Biochemist: Our target is the translation initiation factor 5A-like N-terminal domain-containing protein from Candidatus Woesearchaeota archaeon, and the binder is a 64-residue minibinder.
Target sequence: MTDLKKLKKGNYIIYEGEPCVIKDLKFVVYGTHSHTKAKIELEGLFSGKKIQTSLPLHEQLQETDIIRKCATVISKQKDKIQIMDTVNFETLDANIDSNLSEQAIEGDNVTYIQHGNSIKVIEIRKGN
Starting binder sequence: DEEIEQLIKSLIKLYTLLISVIIKAKENGISLSEKRVRRRIRVLLRNIKMVIKAIKEKIRKASQ

The predicted pose of the binder on its target:
């Protein structure tokens, strides 16, 4: 657990059960009696949901690490994509946004993220 | 060994996909030197090599 005041844009936290990235963090004084809160903008890494909220400066938040991993596209279905991790060669079923799914094709190299049971392809890699 | 079996299944998937990429390119009149086809083949061949290496290592350890 980490004090909110120690966090910054680009850090990852668990918010309402979902990994989120901090998109913005501002400290705001309310009223004529100095009462400082943090205004925070979050984006859910798997849902894409944008969240704006105000929290106390000493709010305890669970910071997390999100590791970007590499995989090869094995097959496609509508909103799902079967991938194989390039390090451990495990086959995984991942979510993928429709615009990215339209570009992805079997044999492509992709980047994915994983947290618990949630797996999402976030990028098609363009390397040689 | 369950790990070796998983790796062998992954190897079969990679070879099957490699063959499919090559056959689909030929059926569509696309050169295997076309940029995206070449890249896919290179990626698959690299992954096949690494899976074979992983299998060999597991067999070596199991024989100790």
């Amino acid at each position: 657990m980490t004090d909110l005041k120690k966090l910054k844009k680009g850090n990852y936290i668990i918010y309402e059960g979902e990994p989120c990235v901090i998109k913005d963090l501002k400290f705001v004084v309310y009223g004529t009696h100095s009462h400082t809160k943090a205004k925070i903008e979050l984006e859910g890494l798997f849902s894409g949901k944008k969240i704006q909220t105000s929290l106390p400066l000493h709010e305890q938040l669970q910071e997390t690490d999100i590791i970007r991993k590499c995989a090869t596209v094995i097959s496609k279905q509508k909103d799902k994509i079967q991938i194989m991790d390039t390090v451990n060669f495990e086959t995984l079923d991942a979510n993928i946004d429709s615009n990215l799914s339209e570009q992805a094709i079997e044999g492509d190299n992709v980047t994915y993220i994983q947290h618990g049971n949630s797996i999402k392809v976030i990028e098609i890699r363009k390397g040689n | 060994d369950e790990e070796i079996e998983q790796l062998i299944k992954s190897l079969i998937k990679l070879y099957t996909l490699l063959i499919s990429v090559i056959i689909k390119a030929k059926e569509n009149g696309i050169s295997l030197s076309e940029k995206r086809v070449r890249r896919r083949i290179r990626v698959l061949l690299r992954n096949i090599k690494m899976v074979i290496k992983a299998i060999k290592e597991k067999i070596r350890k199991a024989s100790q």
How does the starting design sit?

Structural biologist: Two binder helices lie across target strands and nearby loops. On helix 1, L7 rests against the target's F89, L14 against M84, and L17 against I74 and E106. S10 hydrogen-bonds to the backbone of F89, while K13 reaches T91. On helix 2, M50 and V51 cover F89, N47 hydrogen-bonds to T72, and R39 and R40 form salt bridges with D108. All of this, effects on binding included, is a structure prediction model's reasonable guess, not a measurement.

Biochemist: Start with L14F, V51W, which puts an aromatic ring on each helix. Which direction does predicted binding move?

Structural biologist: Downward, and by a lot, for the predicted binding of L14F, V51W. The baseline stays. L14 sits against M84 and V51 against F89, both greasy contacts. With F14 and W51 the model settles on no placement it trusts, so the new contacts can't be read. My inference is that the larger rings don't fit in the space the aliphatic side chains fill, though the pair doesn't show which one hurts.

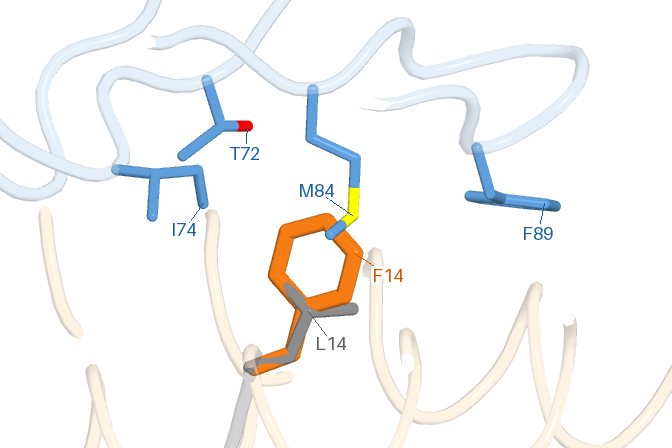
Close-up of L14F, laid onto the earlier design's pose, with the old side chain in gray, the new one in orange and target residues T72, I74, M84 and F89 in blue. The close-ups each come from a single predicted structure, whose polar contacts are dashed; the text goes by what most predictions agree on, which may be fewer bonds.

Biochemist: Next is K13M, L14I, two neighbors on helix 1. Is this variant a predicted improvement over the baseline?

Structural biologist: No, K13M, L14I is a predicted step backward, so the baseline holds. K13 lies along M84 and hydrogen-bonds to T91, and L14 also touches M84. The variant's own placement is too uncertain to read. One likely cost is that methionine has no charged amine to replace lysine's bond to T91. L14I keeps the greasy character but changes the shape, and its share of the loss is unknown.

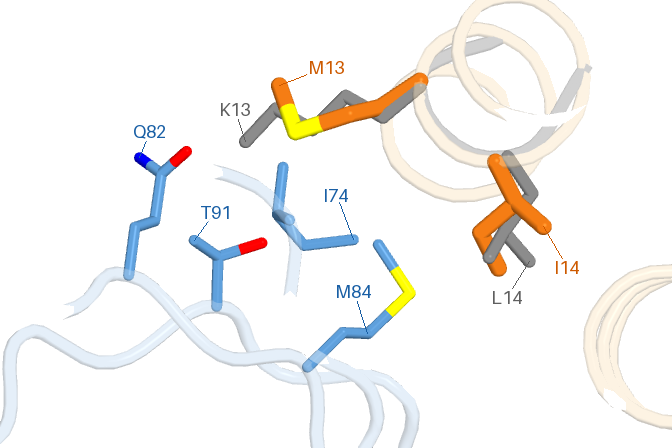
Close-up of K13M and L14I, laid onto the earlier design's pose, with target residues I74, Q82, M84 and T91.

Biochemist: Now helix 2, with R39M, L44Y. What's the predicted binding outcome?

Structural biologist: An improvement is predicted for R39M, L44Y, which becomes the new baseline. R39 gives up its salt bridge with D108, and M39 finds no lasting partner. L44 has only a marginal contact with T72, whereas Y44 lies against I74 and hydrogen-bonds to its backbone. The binder also shifts: Q6 now bonds to the backbone of N88, and K13 loses T91. I infer that tyrosine suits this strand because it offers both a ring and a hydroxyl, but the shift and the paired substitution blur the credit.

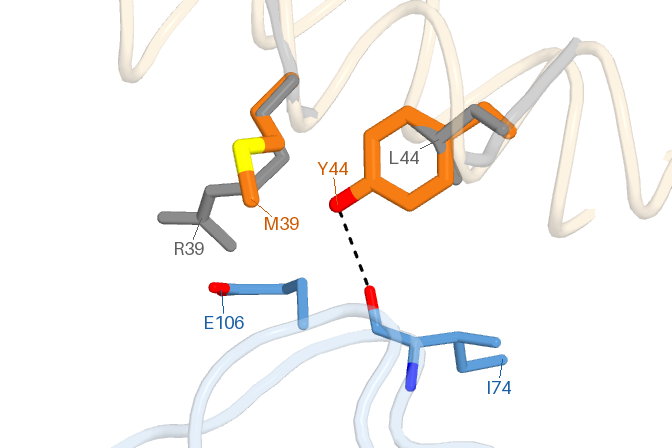
Close-up of R39M and L44Y, with the old binder laid onto the new pose and target residues I74 and E106.

Biochemist: On that baseline, take L14A, R40M. Does predicted binding go down?

Structural biologist: Yes, it goes down, and far, in the prediction for L14A, R40M. The baseline is unchanged. L14 now touches both I74 and M84, and R40 holds a salt bridge with E106. The variant has no placement worth reading. Alanine is too short to fill leucine's space, and methionine can't pair with an acid, so either loss could plausibly contribute.

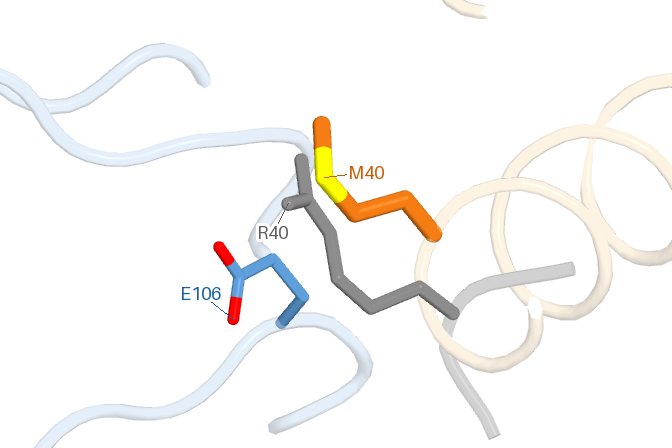
Close-up of R40M, with target residue E106.

Biochemist: M39R, R40K restores the arginine at 39 and swaps one basic residue for another at 40. Does it do anything to predicted binding?

Structural biologist: Yes, M39R, R40K is predicted to strengthen it, and it becomes the baseline. M39 has no lasting contact, while R39 lies against I105 and forms a salt bridge with E106. K40 keeps the salt bridge that R40 had. The simplest inference is that a second positive charge beside E106 helps, though the two substitutions aren't separated.

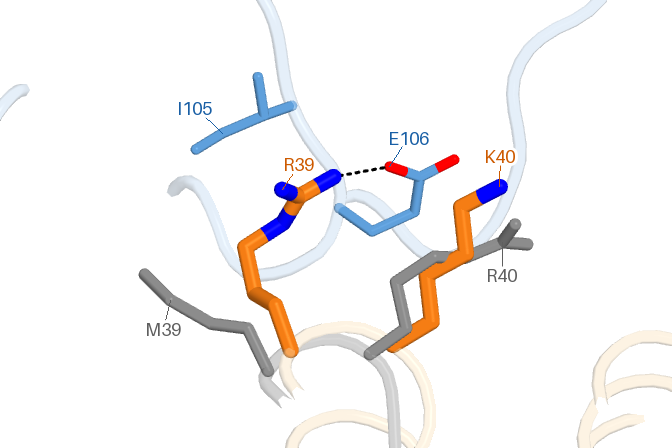
Close-up of M39R and R40K, with target residues I105 and E106.

Biochemist: S10N, V43H changes one residue on each helix to a polar side chain. Which way does predicted binding go?

Structural biologist: Downward, by a large margin, in the prediction for S10N, V43H, so the baseline stays. S10 bonds to the backbone of F89, and V43 rests against E106 and G107. N10 turns to T91, I74 and M84, while H43 bonds to T72. The binder shifts, and although K13 gains a salt bridge with E106, Q6 loses N88 and L7 loses F89. Probably the new polar contacts don't repay what the shift gives up.

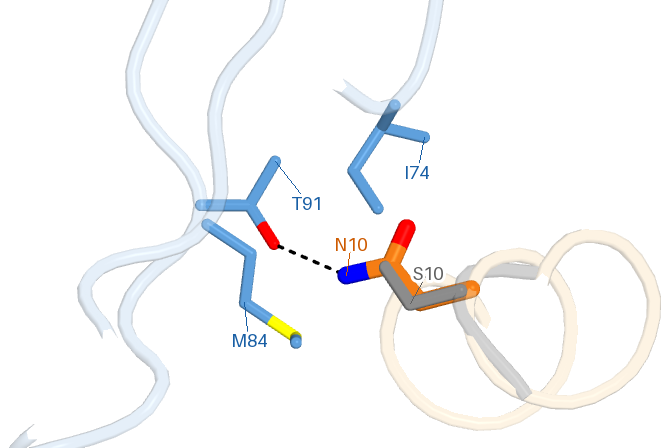
Close-up of S10N, with the old binder laid onto the new pose and target residues I74, M84 and T91.

Biochemist: What about S10G, Y44V? Is it a predicted improvement on the baseline?

Structural biologist: No, S10G, Y44V is a large step backward by prediction, and the baseline remains. Both original residues bond to target backbone, S10 at F89 and Y44 at I74. Neither glycine nor valine has a side chain that can hydrogen-bond, which fits the loss. The variant's placement is too doubtful to show more.

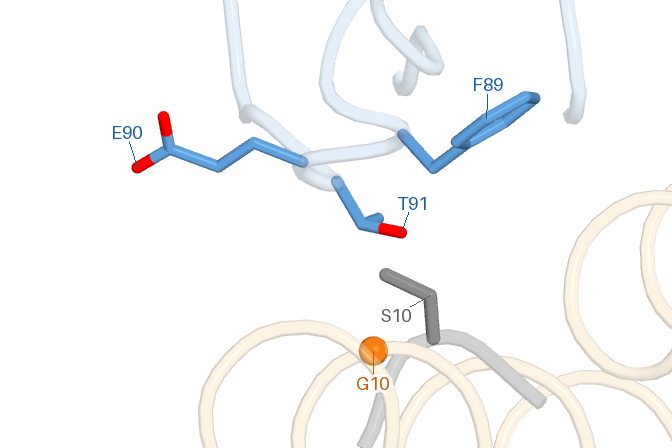
Close-up of S10G, with target residues F89, E90 and T91.

Biochemist: N47L, K49P is back on helix 2, and it includes a proline. What's the predicted outcome?

Structural biologist: An improvement, as modelled, so N47L, K49P becomes the baseline. N47 sits against M84, and L47 moves to T72. Neither K49 nor P49 has a lasting target contact. L14 loses I74, and K40 loses its salt bridge while still touching E106. The contacts therefore don't explain the gain. Leucine's greasier side chain may suit this spot better, but that is a guess, and the proline's part is unknown.

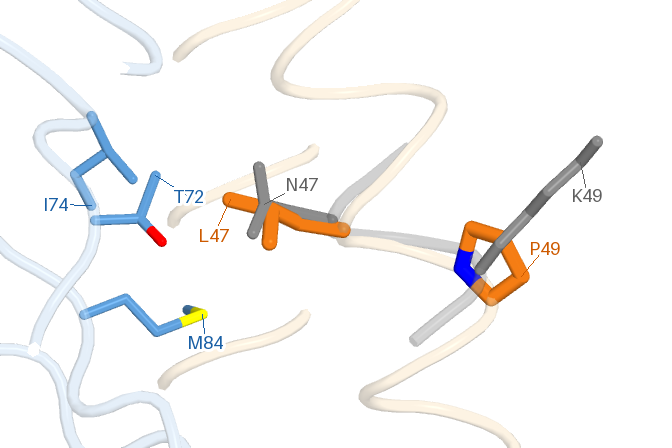
Close-up of N47L and K49P, with target residues T72, I74 and M84.

Biochemist: Next, S10P, K40E. Is predicted binding going down?

Structural biologist: Yes, S10P, K40E goes down a long way in the prediction, and the baseline stands. S10 now bonds to the backbone of both F89 and T91, whereas P10 only touches F89. E40 places a negative charge near the acidic E106, where K40 was. R36 picks up a salt bridge with E106, but Q6 loses N88 and E90. Lost hydrogen bonding and like-charge repulsion are both reasonable causes, and they can't be told apart here.

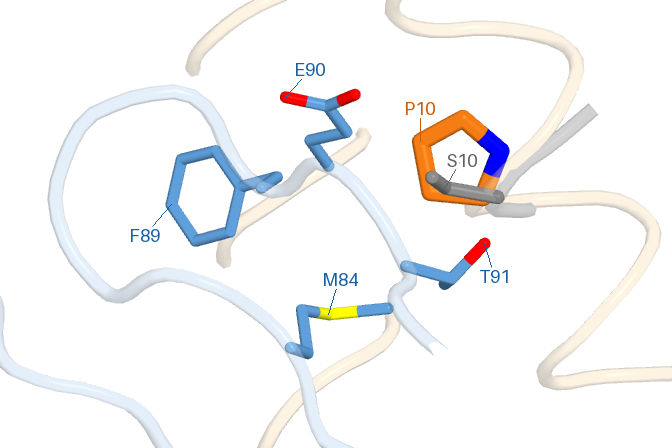
Close-up of S10P, with target residues M84, F89, E90 and T91.

Biochemist: Q6L, K13S trims polar reach from helix 1. Does it do anything to predicted binding?

Structural biologist: Not really, Q6L, K13S is predicted to be neutral, so the baseline isn't replaced. Q6 bonds to the backbone of N88 and lies against E90, and L6 keeps only E90. K13 bonds to Q82 and touches T91, while S13 has just a faint contact with T91. I infer that these bonds, at the edge of the contact list, add little, or that leucine's greasy surface offsets their loss.

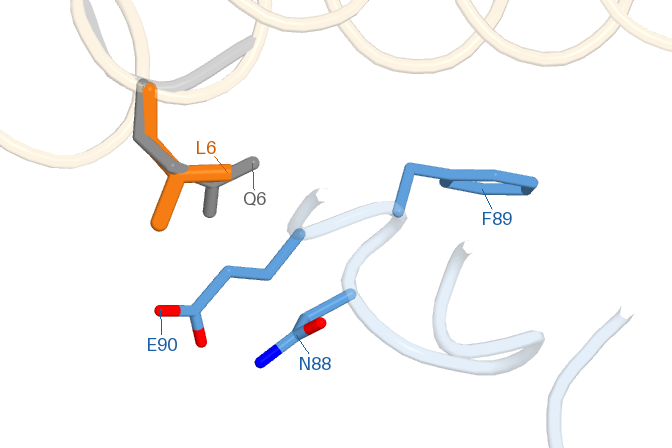
Close-up of Q6L, with target residues N88, F89 and E90.

Biochemist: Then S10M, V43S, a greasy residue in at 10 and out at 43. Which direction?

Structural biologist: Downward again, and far, in the prediction for S10M, V43S. The baseline stays. S10 has its two backbone bonds, to F89 and T91, and V43 rests against E106 and G107. Methionine is bulkier and can't replace serine's hydroxyl, a likely part of the cost. The model gives no dependable placement, so the effect of S43 stays open.

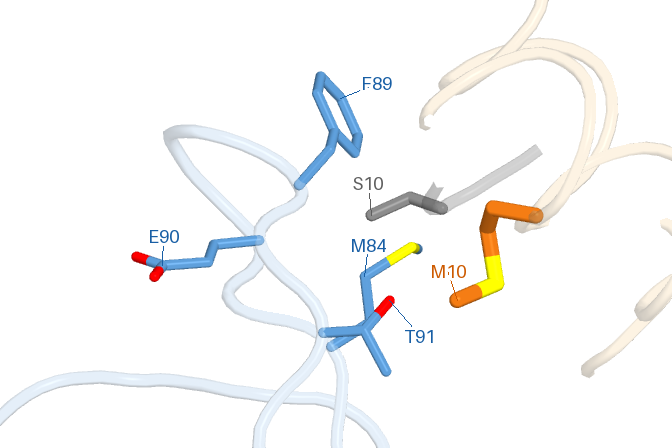
Close-up of S10M, with target residues M84, F89, E90 and T91.

Biochemist: Q6M, A54L adds greasy surface at both positions. Is it a predicted improvement over the baseline?

Structural biologist: No, Q6M, A54L is on par by prediction, and the baseline is kept. M6 gives up the bond to N88 but still touches E90. L54 stays on F89, as A54 does, yet L7 loses F89 and L47 loses T72. Perhaps the extra greasy surface merely balances those losses.

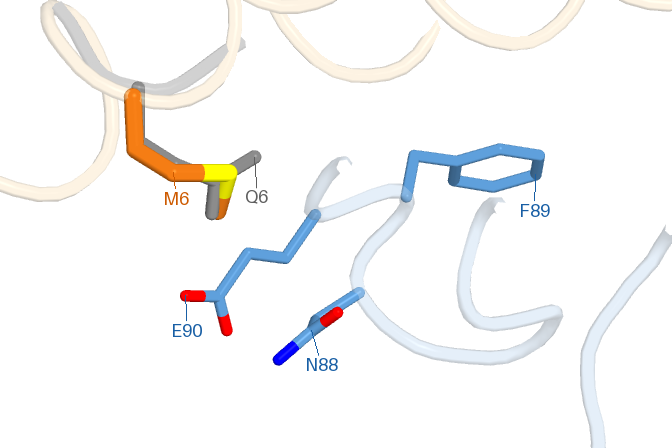
Close-up of Q6M, with target residues N88, F89 and E90.

Biochemist: Q6F, L17S puts a ring at 6 and a small polar residue at 17. What's the predicted outcome?

Structural biologist: A large reduction, by prediction, for Q6F, L17S, so the baseline holds. F6 touches F89 and E90 but loses the bond to N88. L17 covers I74 and S75, and S17 reaches nothing lasting. Bonds from S10 to T91, K13 to Q82 and Y44 to I74 also disappear. Losing leucine's greasy cover is a plausible cause, but F6 may share the blame.

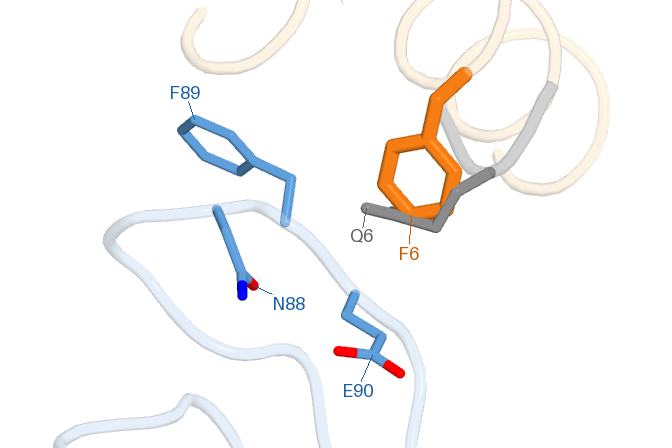
Close-up of Q6F, with target residues N88, F89 and E90.

Biochemist: Consider S10V, A54W. Does predicted binding go down?

Structural biologist: Yes, far down, in the prediction for S10V, A54W, and the baseline is unchanged. Valine is close to serine in size but has no hydroxyl for the backbone of F89 and T91, so lost polarity is a fair inference. A54 is a small residue against F89, and W54 is far bulkier. With no reliable placement, their shares can't be split.

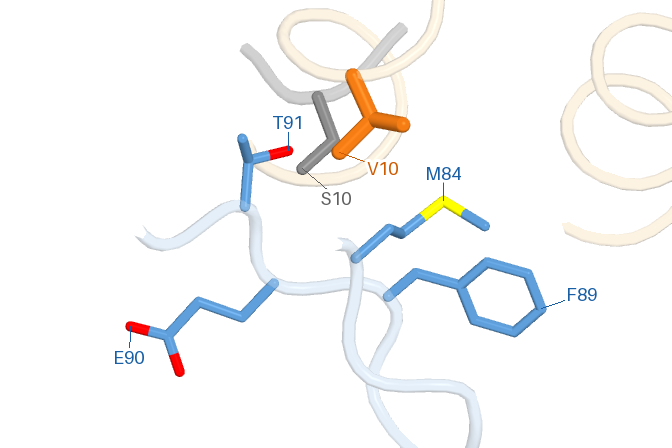
Close-up of S10V, with target residues M84, F89, E90 and T91.

Biochemist: Q6M, K24E pairs methionine at 6 with a charge reversal further along helix 1. Does it affect predicted binding?

Structural biologist: Not really, the prediction for Q6M, K24E is neutral, and the baseline stays. M6 again swaps the N88 bond for simple contact with E90. In this baseline K24 has no lasting target contact, and neither does E24, which probably explains why reversing its charge matters little.

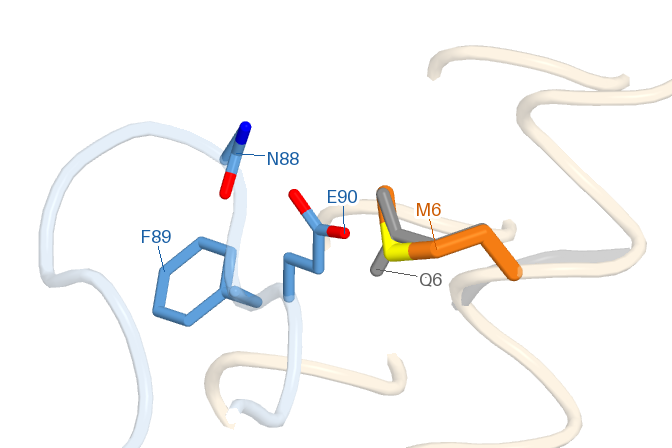
Close-up of Q6M, with target residues N88, F89 and E90.

Biochemist: And L17R, M50F? Which direction does predicted binding take?

Structural biologist: Downward, plainly, in the prediction for L17R, M50F, so the baseline is kept. R17 still touches S75 but loses I74, and K13 loses its bond to Q82. F50 stays on F89, just as M50 does. A charged side chain is probably a poor match for greasy I74, though F50 isn't cleared.

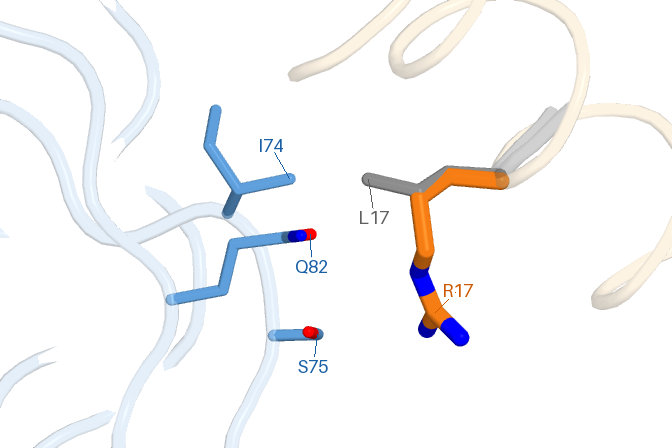
Close-up of L17R, with target residues I74, S75 and Q82.

Biochemist: So which design stands at the end?

Structural biologist: The one that arrived with N47L, K49P. It is predicted to bind far better than the start, and differs from it by R40K, L44Y, N47L and K49P, since R39 is back to the original residue.
Best design sequence: DEEIEQLIKSLIKLYTLLISVIIKAKENGISLSEKRVRRKIRVYLRLIPMVIKAIKEKIRKASQ

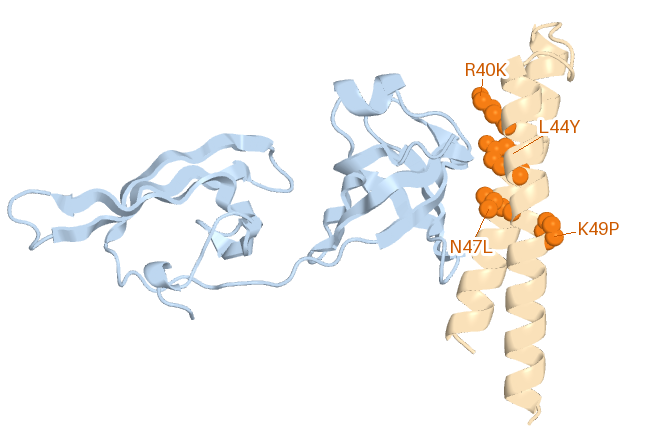
The whole complex, with the target in pale blue, the binder in pale orange and the side chains that differ from the start as orange spheres.

Biochemist: What does this target want from a binder?

Structural biologist: The predictions favor a greasy core with a few well-placed polar groups. On helix 1, keep leucine at 14 and 17, facing M84 and I74: every replacement tried there sits in a losing pair. Keep serine at 10, where N, G, P, M and V all come with large predicted losses, though always beside another substitution. Position 6 is forgiving, since L and M hold level, while F appears only in a losing pair.

On helix 2, the predictions favor tyrosine at 44 for I74, leucine at 47 near T72, and a basic residue at 40 beside E106, where M and E both fall in losing pairs. M50, V51 and A54 cover F89. Leucine at 54 is tolerated, but tryptophan at 51 or 54 appears only in variants that fall far. Avoid acid near E106, and avoid trading the serine at 10 for bulk or grease. Because substitutions came in pairs, single changes would be the way to test each of these lessons.